The target, an Fe2OG dioxygenase domain-containing protein: MDDFIGVYDDALSAQQCDALLARFEASDKVVRGRTGNGVDVDKKDSYDITINLHREWDDVTQLLLETMSRHLVQYVDRYRMLLMGSLSPTLEHPQTGAPTVLSMDNFEEVGRPYIEDLVRVLYRPGTINLQKYRQNSGGYHHWHSEIYPQNASCDSLHRVLLWMFYLNDVDDGGETEFLYQGRKIAPKKGRLVIAPAGFTHTHRGNVARSGDKYIATSWILYQRAEALFGQPG

The starting binder, a nanobody of 117 residues: QLQLVESGGGLVQAGGSMRLSCAASGFTLNGAAGWHRQAPGKQRELVAKIADDRTYYDDSVKGRFTISRDNTKNTVYLQMNSLKVEDTAVYYCAAYERHNNPTIIYWGQGTQVTVSS

Folding the sequences together gives this model.
């Protein structure tokens, strides 16, 4: 049964993960983790760095985006309607030059070879948070999803996918638990998870009992309409 | 913000002439641009395309239609002579984003051309 959750082991190397943990622990940019309404340790008890805010983290931002993008190609190949429907681009057919609307019928020919480029046109990544949850006390305990009207811009309503790297193993606890799928994904060093961001994939972070838990997390958002269609709707 | 604005359409008698214009903003047309048309019940089809110094015309319009552009005005034109009833269609300006692979086509809103007998 398909649950739309992609899990990709060894997406980051053990060396890359260890280096990220060491940099996190040495950083003076760590702040208490926030929910939509501020710091609330009863709901989320974490220590965070939003790495996009800091130039010294640009190399990590690039590494995580490049690594995620390679696996996103696989995810989109499985769930190819992410490139189609209301978003279907019209392509110049690479062989004939004819206008060709991307569809399920022609995906093998004019879609699959170009997934990475098409994703870059239709979507944009969110900011990346590195997060630490302390053993036995840390967690993101309440059930939540990522799509909600956070502020007047409504940018959070553009979220389509979440993605998350586990940066270390946690042998007991620390799972990301998906409510409606009945699925727990264990923290495993270098593992990437990609899933829908909406209410159908409501999730929480269970308490890590055998050690601290480190993750990197972000989203994939729709590209803005004026970039896709030229005029506000 | 990418925008293509067509003008010049309307009603014309068979044998007449008409000139369509398309002004672009948000990108330059100096790479490739074109005109497509869609008659009722038919698929949208390429009419004429200009890329660099080369032009292409569909066989049904060759010798009658001329595509040109003015890079200083970021505008592409379609001169249509000896019009036939079969040329009746909505005409769409197209911009080709060739720095992306595959090339993506962006359309204007279209302008109606009606050729009466």
């Amino acid at each position: 049964m398909d649950d739309f959750i992609g899990v990709y082991d060894d997406a980051l190397s053990a060396q890359q993960c260890d280096a990220l943990l060491a940099r996190f622990e040495a950083s003076d940019k760590v702040v208490r983790g926030r929910t939509g309404n501020g710091v609330d340790v009863d709901k989320k008890d974490s220590y965070d760095i939003t790495i996009n805010l800091h130039r010294e983290w640009d190399d990590v931002t690039q590494l995580l985006l490049e690594t995620m993008s390679r696996h996103l190609v696989q995810y989109v190949d499985r769930y190819r309607m992410l490139l189609m429907g209301s978003l279907s681009p019209t392509l110049e057919h690479p062989q004939t030059g004819a206008p060709t609307v991307l569809s399920m019928d022609n995906f093998e020919e004019v879609g699959r070879p170009y997934i990475e480029d098409l994703v870059r046109v239709l979507y944009r990544p969110g900011t990346i948070n590195l997060q630490k949850y302390r053993q036995n006390s840390g967690g993101y305990h309440h059930w939540h999803s990522e799509i909600y009207p956070q502020n007047a811009s409504c940018d959070s309503l553009h979220r389509v996918l979440l993605w998350m790297f586990y940066l270390n193993d946690v042998d007991d606890g620390g799972e990301t638990e998906f409510l409606y799928q009945g699925r727990k994904i264990a923290p495993k060093k270098g593992r990437l998870v990609i899933a829908p961001a909406g209410f159908t994939h409501t999730h929480r972070g269970n308490v890590a009992r055998s050690g601290d838990k480190y993750i990197a997390t972000s989203w994939i958002l729709y590209q803005r309409a004026e970039a896709l269609f030229g005029q506000p709707g | 913000q990418l925008q293509l604005v067509e003008s010049g359409g309307g009603l014309v008698q068979a044998g007449g002439s008409m000139r369509l214009s398309c002004a672009a903003s948000g990108f330059t047309l100096n790479g490739a641009a074109g005109w497509h048309r869609q008659a009722p019940g038919k698929q949208r089809e390429l009419v004429a395309k200009i890329a660099d110094d080369r032009t292409y015309y569909d066989d049904s319009v060759k010798g009658r239609f001329t595509i040109s552009r003015d890079n200083t005005k970021n505008t592409v034109y379609l001169q249509m002579n000896s019009l036939k009833v079969e040329d009746t269609a909505v005409y769409y300006c197209a911009a080709y984003e060739r720095h992306n692979n595959p090339t993506i086509i962006y359309w204007g809103q279209g302008t109606q051309v009606t050729v009466s007998s």

Residues are numbered sequentially along each chain, with no antibody numbering scheme. At the start, the binder's CDR3 lay along the target strand from Thr90 to Glu92, joined to it by backbone hydrogen bonds. The loop also reached the target's Tyr114 and a helical surface bearing Leu118 and Val121. From the binder's framework, His36 and Trp107 rested against the target's Pro99, while Lys49 of CDR2 paired with the target's Glu92. All structures here were modeled, and every verdict on binding is a prediction drawn from the modeled interface, not a measurement.

The first variant, N101R in CDR3, ranked better than the starting sequence. Asn101 had packed against the target's Tyr114. Arginine kept that contact and added a salt bridge to the target's Asp117, so the gain plausibly came from a longer, positively charged side chain reaching a nearby carboxylate. This variant became the parent sequence.

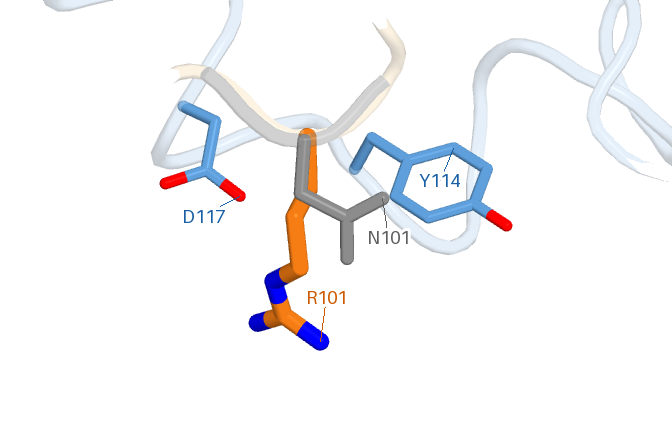
Close-up of N101R, with the old side chain in gray, the new one in orange, and target residues Tyr114 and Asp117 in blue. Here and below, any dashes link polar atoms that lie close in one sampled model; some don't hold up in repeat predictions, and the text doesn't count them.

R101E reversed the charge at that position and was predicted to be severely damaging. Where arginine had engaged the target's Tyr114 and Asp117, glutamate left the model without a reliable binding pose. Repulsion from Asp117 is a reasonable inference, though there were no dependable new contacts to check it against.

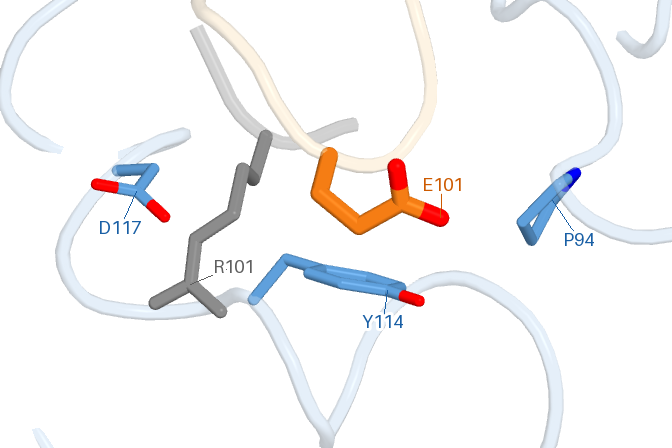
R101E overlaid on the parent's pose, with target residues Pro94, Tyr114 and Asp117.

With T103F, the nanobody was far less likely to bind, by the model. Thr103 of CDR3 had packed against the target's Glu92 and shared a main-chain hydrogen bond with it, and the variant could not be placed with confidence. Phenylalanine has the same backbone groups, but its ring may have been too bulky to let the two chains pair.

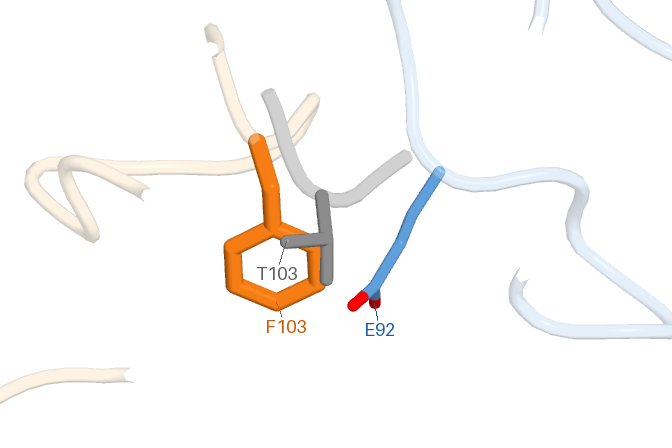
T103F beside the target's Glu92.

I105N, two residues farther along CDR3, ranked far worse than the parent sequence. Ile105 had formed a backbone hydrogen bond with the target's Thr90 while lying against Thr90, Leu91, Glu92 and Pro99. No trustworthy complex emerged with asparagine, which is similar in size but polar, and probably a poor substitute for a branched hydrocarbon on this surface.

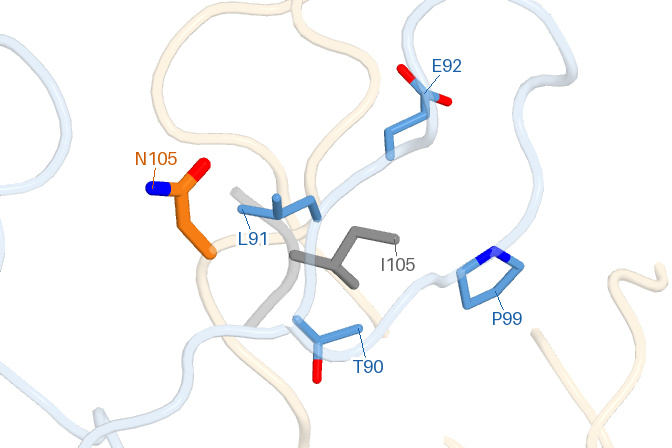
I105N on the parent's pose, with target residues Thr90, Leu91, Glu92 and Pro99.

The CDR3 mutation N100F was predicted to be tolerated, ranking about level with the parent sequence. Asn100 had only grazed the target's Val121. Phenylalanine packed against both Val121 and Asp117, and the backbone of the binder's Arg101 gained a hydrogen bond to Asp117. The added contacts brought no clear benefit, for reasons the structure did not reveal, and the mutation was not kept.

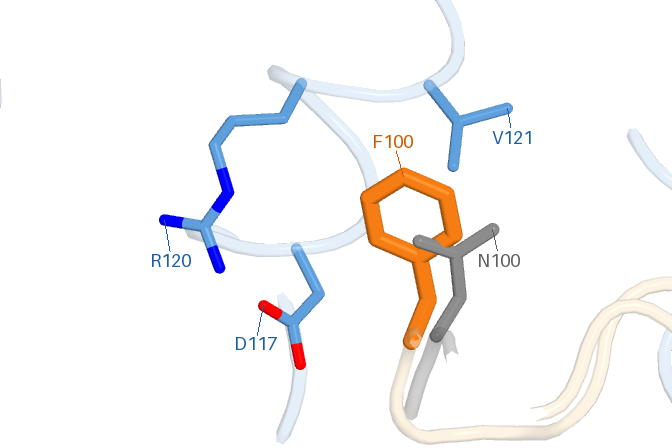
N100F near the target's Asp117, Arg120 and Val121.

The P102W variant was expected to be a much weaker binder. Pro102 of CDR3 had nestled against the target's Leu91, Tyr114 and Leu118, and with tryptophan the model found no convincing arrangement. Those neighbors are hydrophobic, but the space among them was probably too small for an indole ring.

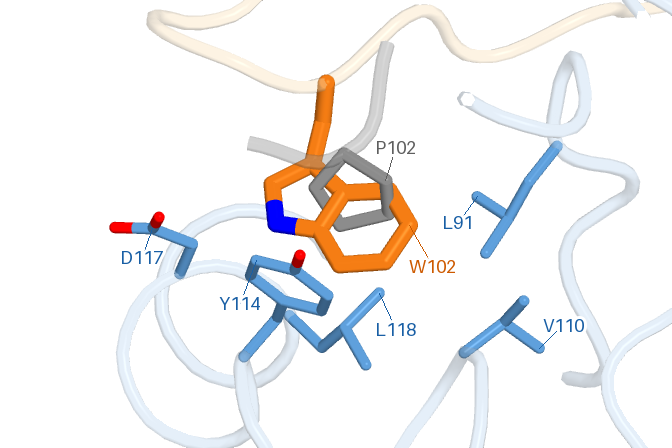
P102W among target residues Leu91, Val110, Tyr114, Asp117 and Leu118.

P102A, at the same position, was predicted to be highly advantageous. Alanine kept the contact with the target's Tyr114, gave up those with Leu91 and Leu118, and made a hydrogen bond from its backbone to Asp117. Unlike proline, alanine has a backbone NH to donate, and its small side chain may have let the loop settle close enough to use it. Contacts also shifted farther away: the binder's Leu2 now met the target's Leu228 and Phe229, Phe27 of CDR1 also met Phe229, and the binder's Gln1 left the target's Glu226. Both the local and the distant changes could have contributed. The variant, carrying N101R and P102A, became the parent sequence.

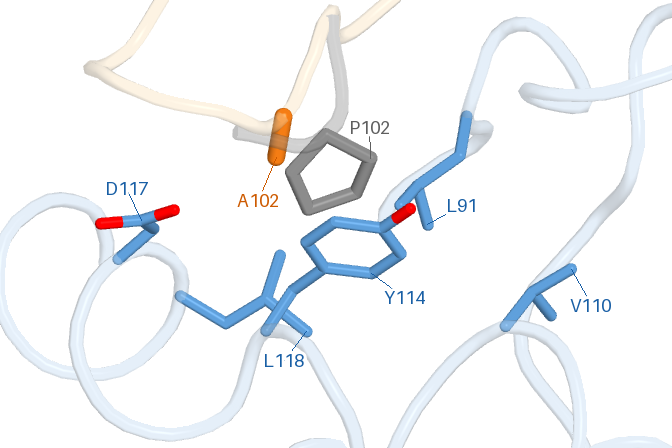
P102A among target residues Leu91, Val110, Tyr114, Asp117 and Leu118.

I104H ranked far worse than this new parent, in which Ile104 of CDR3 sat against the target's Pro89, Leu118 and Val121. The histidine variant had no dependable pose. A polar, flat imidazole was presumably a poor match for a patch built from aliphatic side chains.

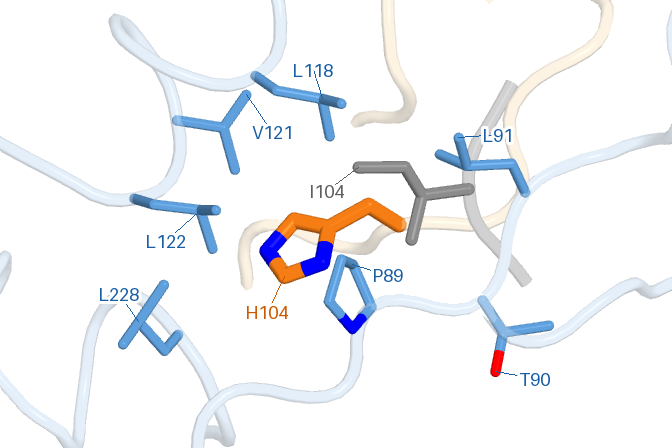
I104H with nearby target residues, including Pro89, Leu118, Val121 and Leu122.

I104Y was predicted to be very harmful. Tyrosine retained isoleucine's contacts with the target's Pro89, Leu118 and Val121, added Leu91, and hydrogen-bonded to the backbone of Leu118, so the contacts alone did not explain the result. Taken together with histidine, it suggested that this patch suits a compact aliphatic group better than a ring, even a ring that touches more of the target.

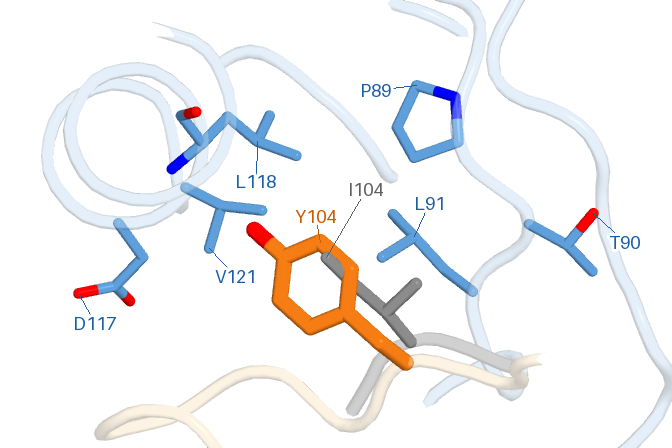
I104Y with nearby target residues, including Pro89, Leu91, Leu118 and Val121.

Y96D, near the base of CDR3, made binding far less likely by the model. Tyr96 had leaned on the target's Glu92, and with aspartate the complex could not be modeled reliably. The mutation removed an aromatic surface and would have put a negative charge near the glutamate, either of which could have been costly.

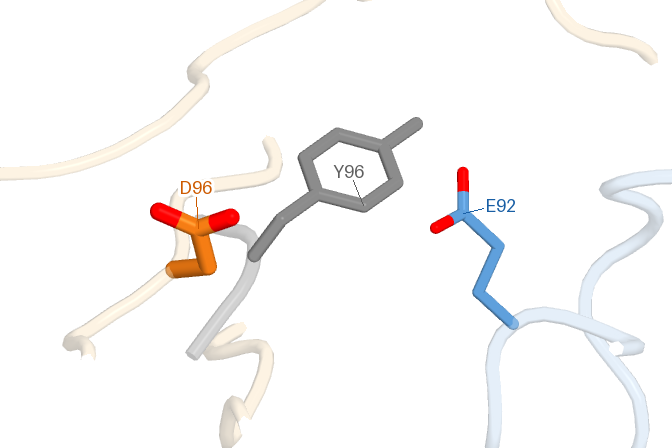
Y96D overlaid on the parent's pose, next to the target's Glu92.

A102H was expected to give a much weaker binder. Histidine packed against the target's Tyr114, Asp117 and Leu118 but lacked alanine's backbone hydrogen bond to Asp117. The binder's Arg101 also lost its backbone bond to that aspartate, and its Ile104 came away from Leu118. As with tryptophan, a large side chain here seemed to keep the loop from seating closely.

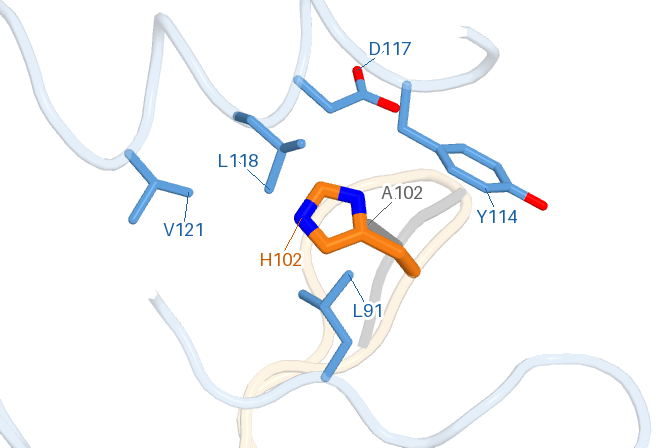
A102H with the target's Leu91, Tyr114, Asp117, Leu118 and Val121.

The R101F variant ranked worse. In the current parent, Arg101 no longer showed its earlier salt bridge. It lay against the target's Tyr114, hydrogen-bonded to the backbone of Pro113, and used its own backbone to bond to Asp117. Phenylalanine preserved these contacts except the bond to Pro113. Nearby, the binder's His99 and Ala102 gained packing against Asp117, while its Asn100 lost a hydrogen bond to it. Crowding a carboxylate while removing one of its polar partners may account for the decline.

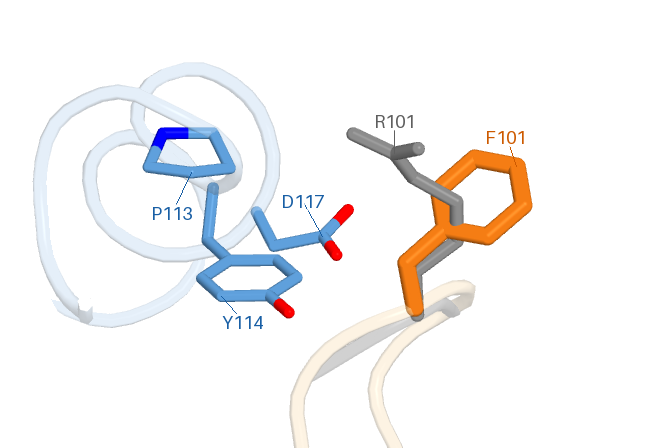
R101F beside target residues Pro113, Tyr114 and Asp117.

K49N, in CDR2, was predicted to be damaging. Lys49 had formed a salt bridge with the target's Glu92, whereas the shorter, neutral asparagine made no consistent contact with the target. The binder's Tyr96 also parted from Glu92, and its Ile104 from the target's Pro89, which suggested that the charge pair helped hold CDR3 in position.

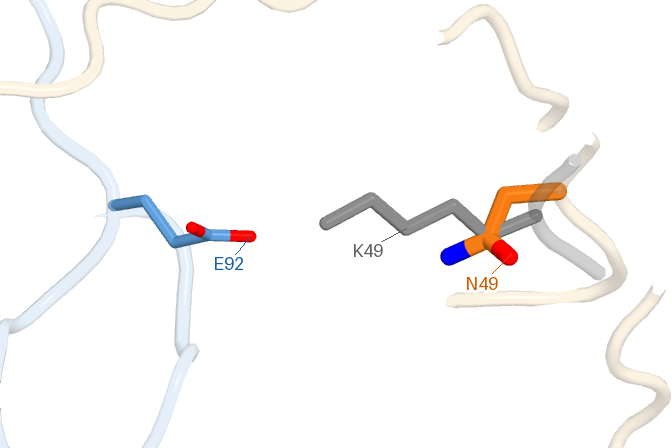
K49N and the target's Glu92.

R101N restored the starting residue and was predicted to be harmless, with no real change in rank. Asparagine kept the packing against the target's Tyr114 and the backbone bond to Asp117, losing only the bond to Pro113. That bond therefore seemed dispensable, and its loss was unlikely to be the whole problem with phenylalanine. Arginine's early advantage had apparently faded once Ala102 was present, but the parent sequence retained Arg101.

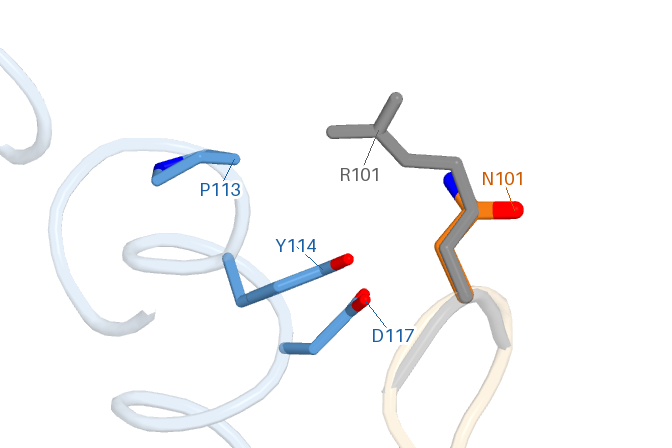
R101N beside target residues Pro113, Tyr114 and Asp117.

By the model, the I105E variant was far less likely to bind. Isoleucine's backbone pairing with the target's Thr90, and its packing across that strand and Pro99, gave way to a complex too uncertain to interpret. Like asparagine, glutamate brought a polar group to a position that appeared to need a nonpolar one, and the target's Glu92 may also have repelled it.

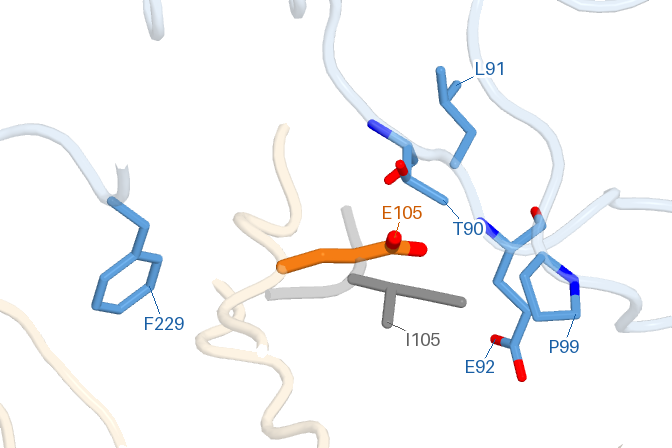
I105E on the parent's pose, with target residues Thr90, Leu91, Glu92, Pro99 and Phe229.

Y106I, at the end of CDR3, was expected to yield a weaker binder. Tyrosine and isoleucine both touched the target's Phe229, but in the variant the binder's Ile104 lost contact with the target's Leu118 and Val121. The cost may thus have been indirect, with the tyrosine ring helping to orient the loop toward the helix.

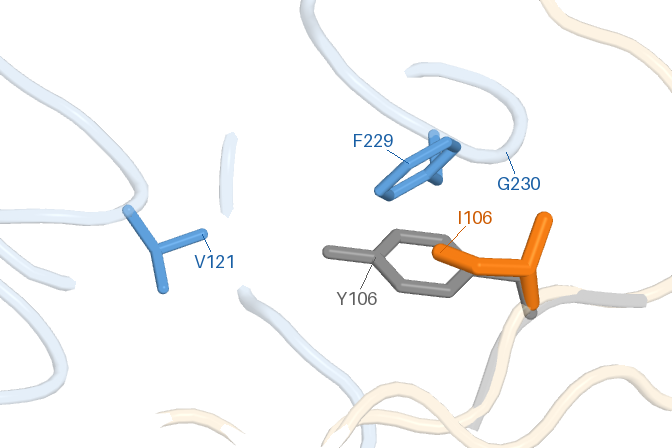
Y106I with the target's Val121, Phe229 and Gly230.

Y96K ranked far worse than the parent sequence. Lysine could in principle have replaced tyrosine's packing against the target's Glu92 with a salt bridge, yet the model did not settle on a credible pose. Since both charges fared badly here, loss of the aromatic side chain was a simpler explanation than electrostatics.

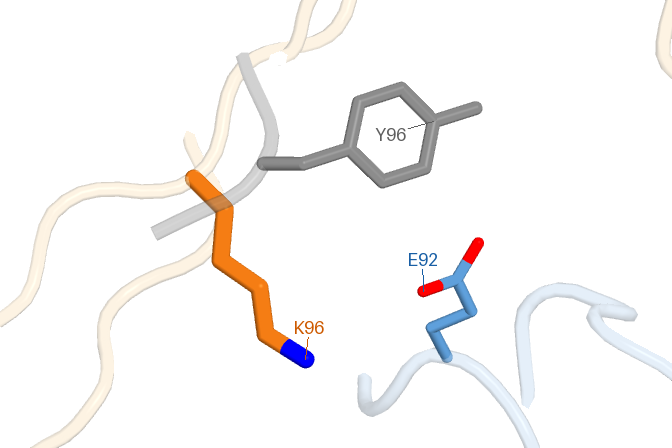
Y96K overlaid on the parent's pose, next to the target's Glu92.

The best design overall carried N101R and P102A. It ranked far better than the starting nanobody, and its interface was predicted with moderate confidence.

Its sequence: QLQLVESGGGLVQAGGSMRLSCAASGFTLNGAAGWHRQAPGKQRELVAKIADDRTYYDDSVKGRFTISRDNTKNTVYLQMNSLKVEDTAVYYCAAYERHNRATIIYWGQGTQVTVSS

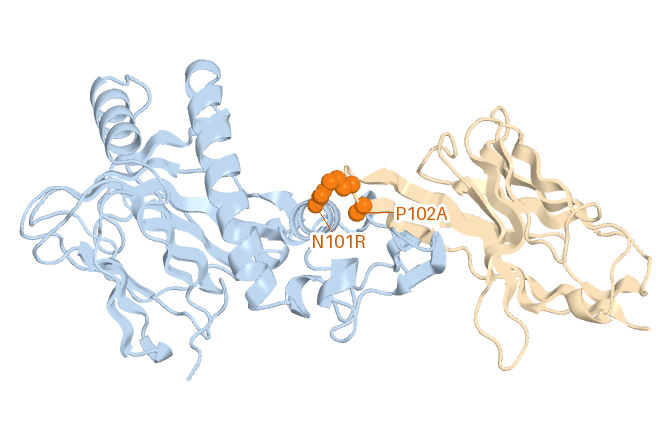
The whole final complex, with the target in pale blue, the binder in pale orange, and the changed side chains, Arg101 and Ala102, as orange spheres.

The predictions favored a binder whose CDR3 pairs with the target's Thr90 to Glu92 strand through Thr103 and Ile105, while Ile104 covers the target's Pro89, Leu118 and Val121. These beta-branched residues outranked every replacement tried. Around the target's Glu92, the model preferred a long, positive side chain at binder position 49 and tyrosine at 96. Tyrosine was also preferred at binder position 106, where it joined Leu2 and Phe27 against the target's Phe229.

Near the target's Tyr114 and Asp117, the clearest preference was for a small residue with a free backbone NH at binder position 102. With alanine there, position 101 accepted arginine or asparagine about equally, and position 100 had tolerated phenylalanine in an earlier parent. On the binder, the predictions argued against a negative charge or a phenyl ring at 101, bulky rings at 102 through 104, polar or acidic groups at 105, either charge at 96, and giving up the salt bridge from 49.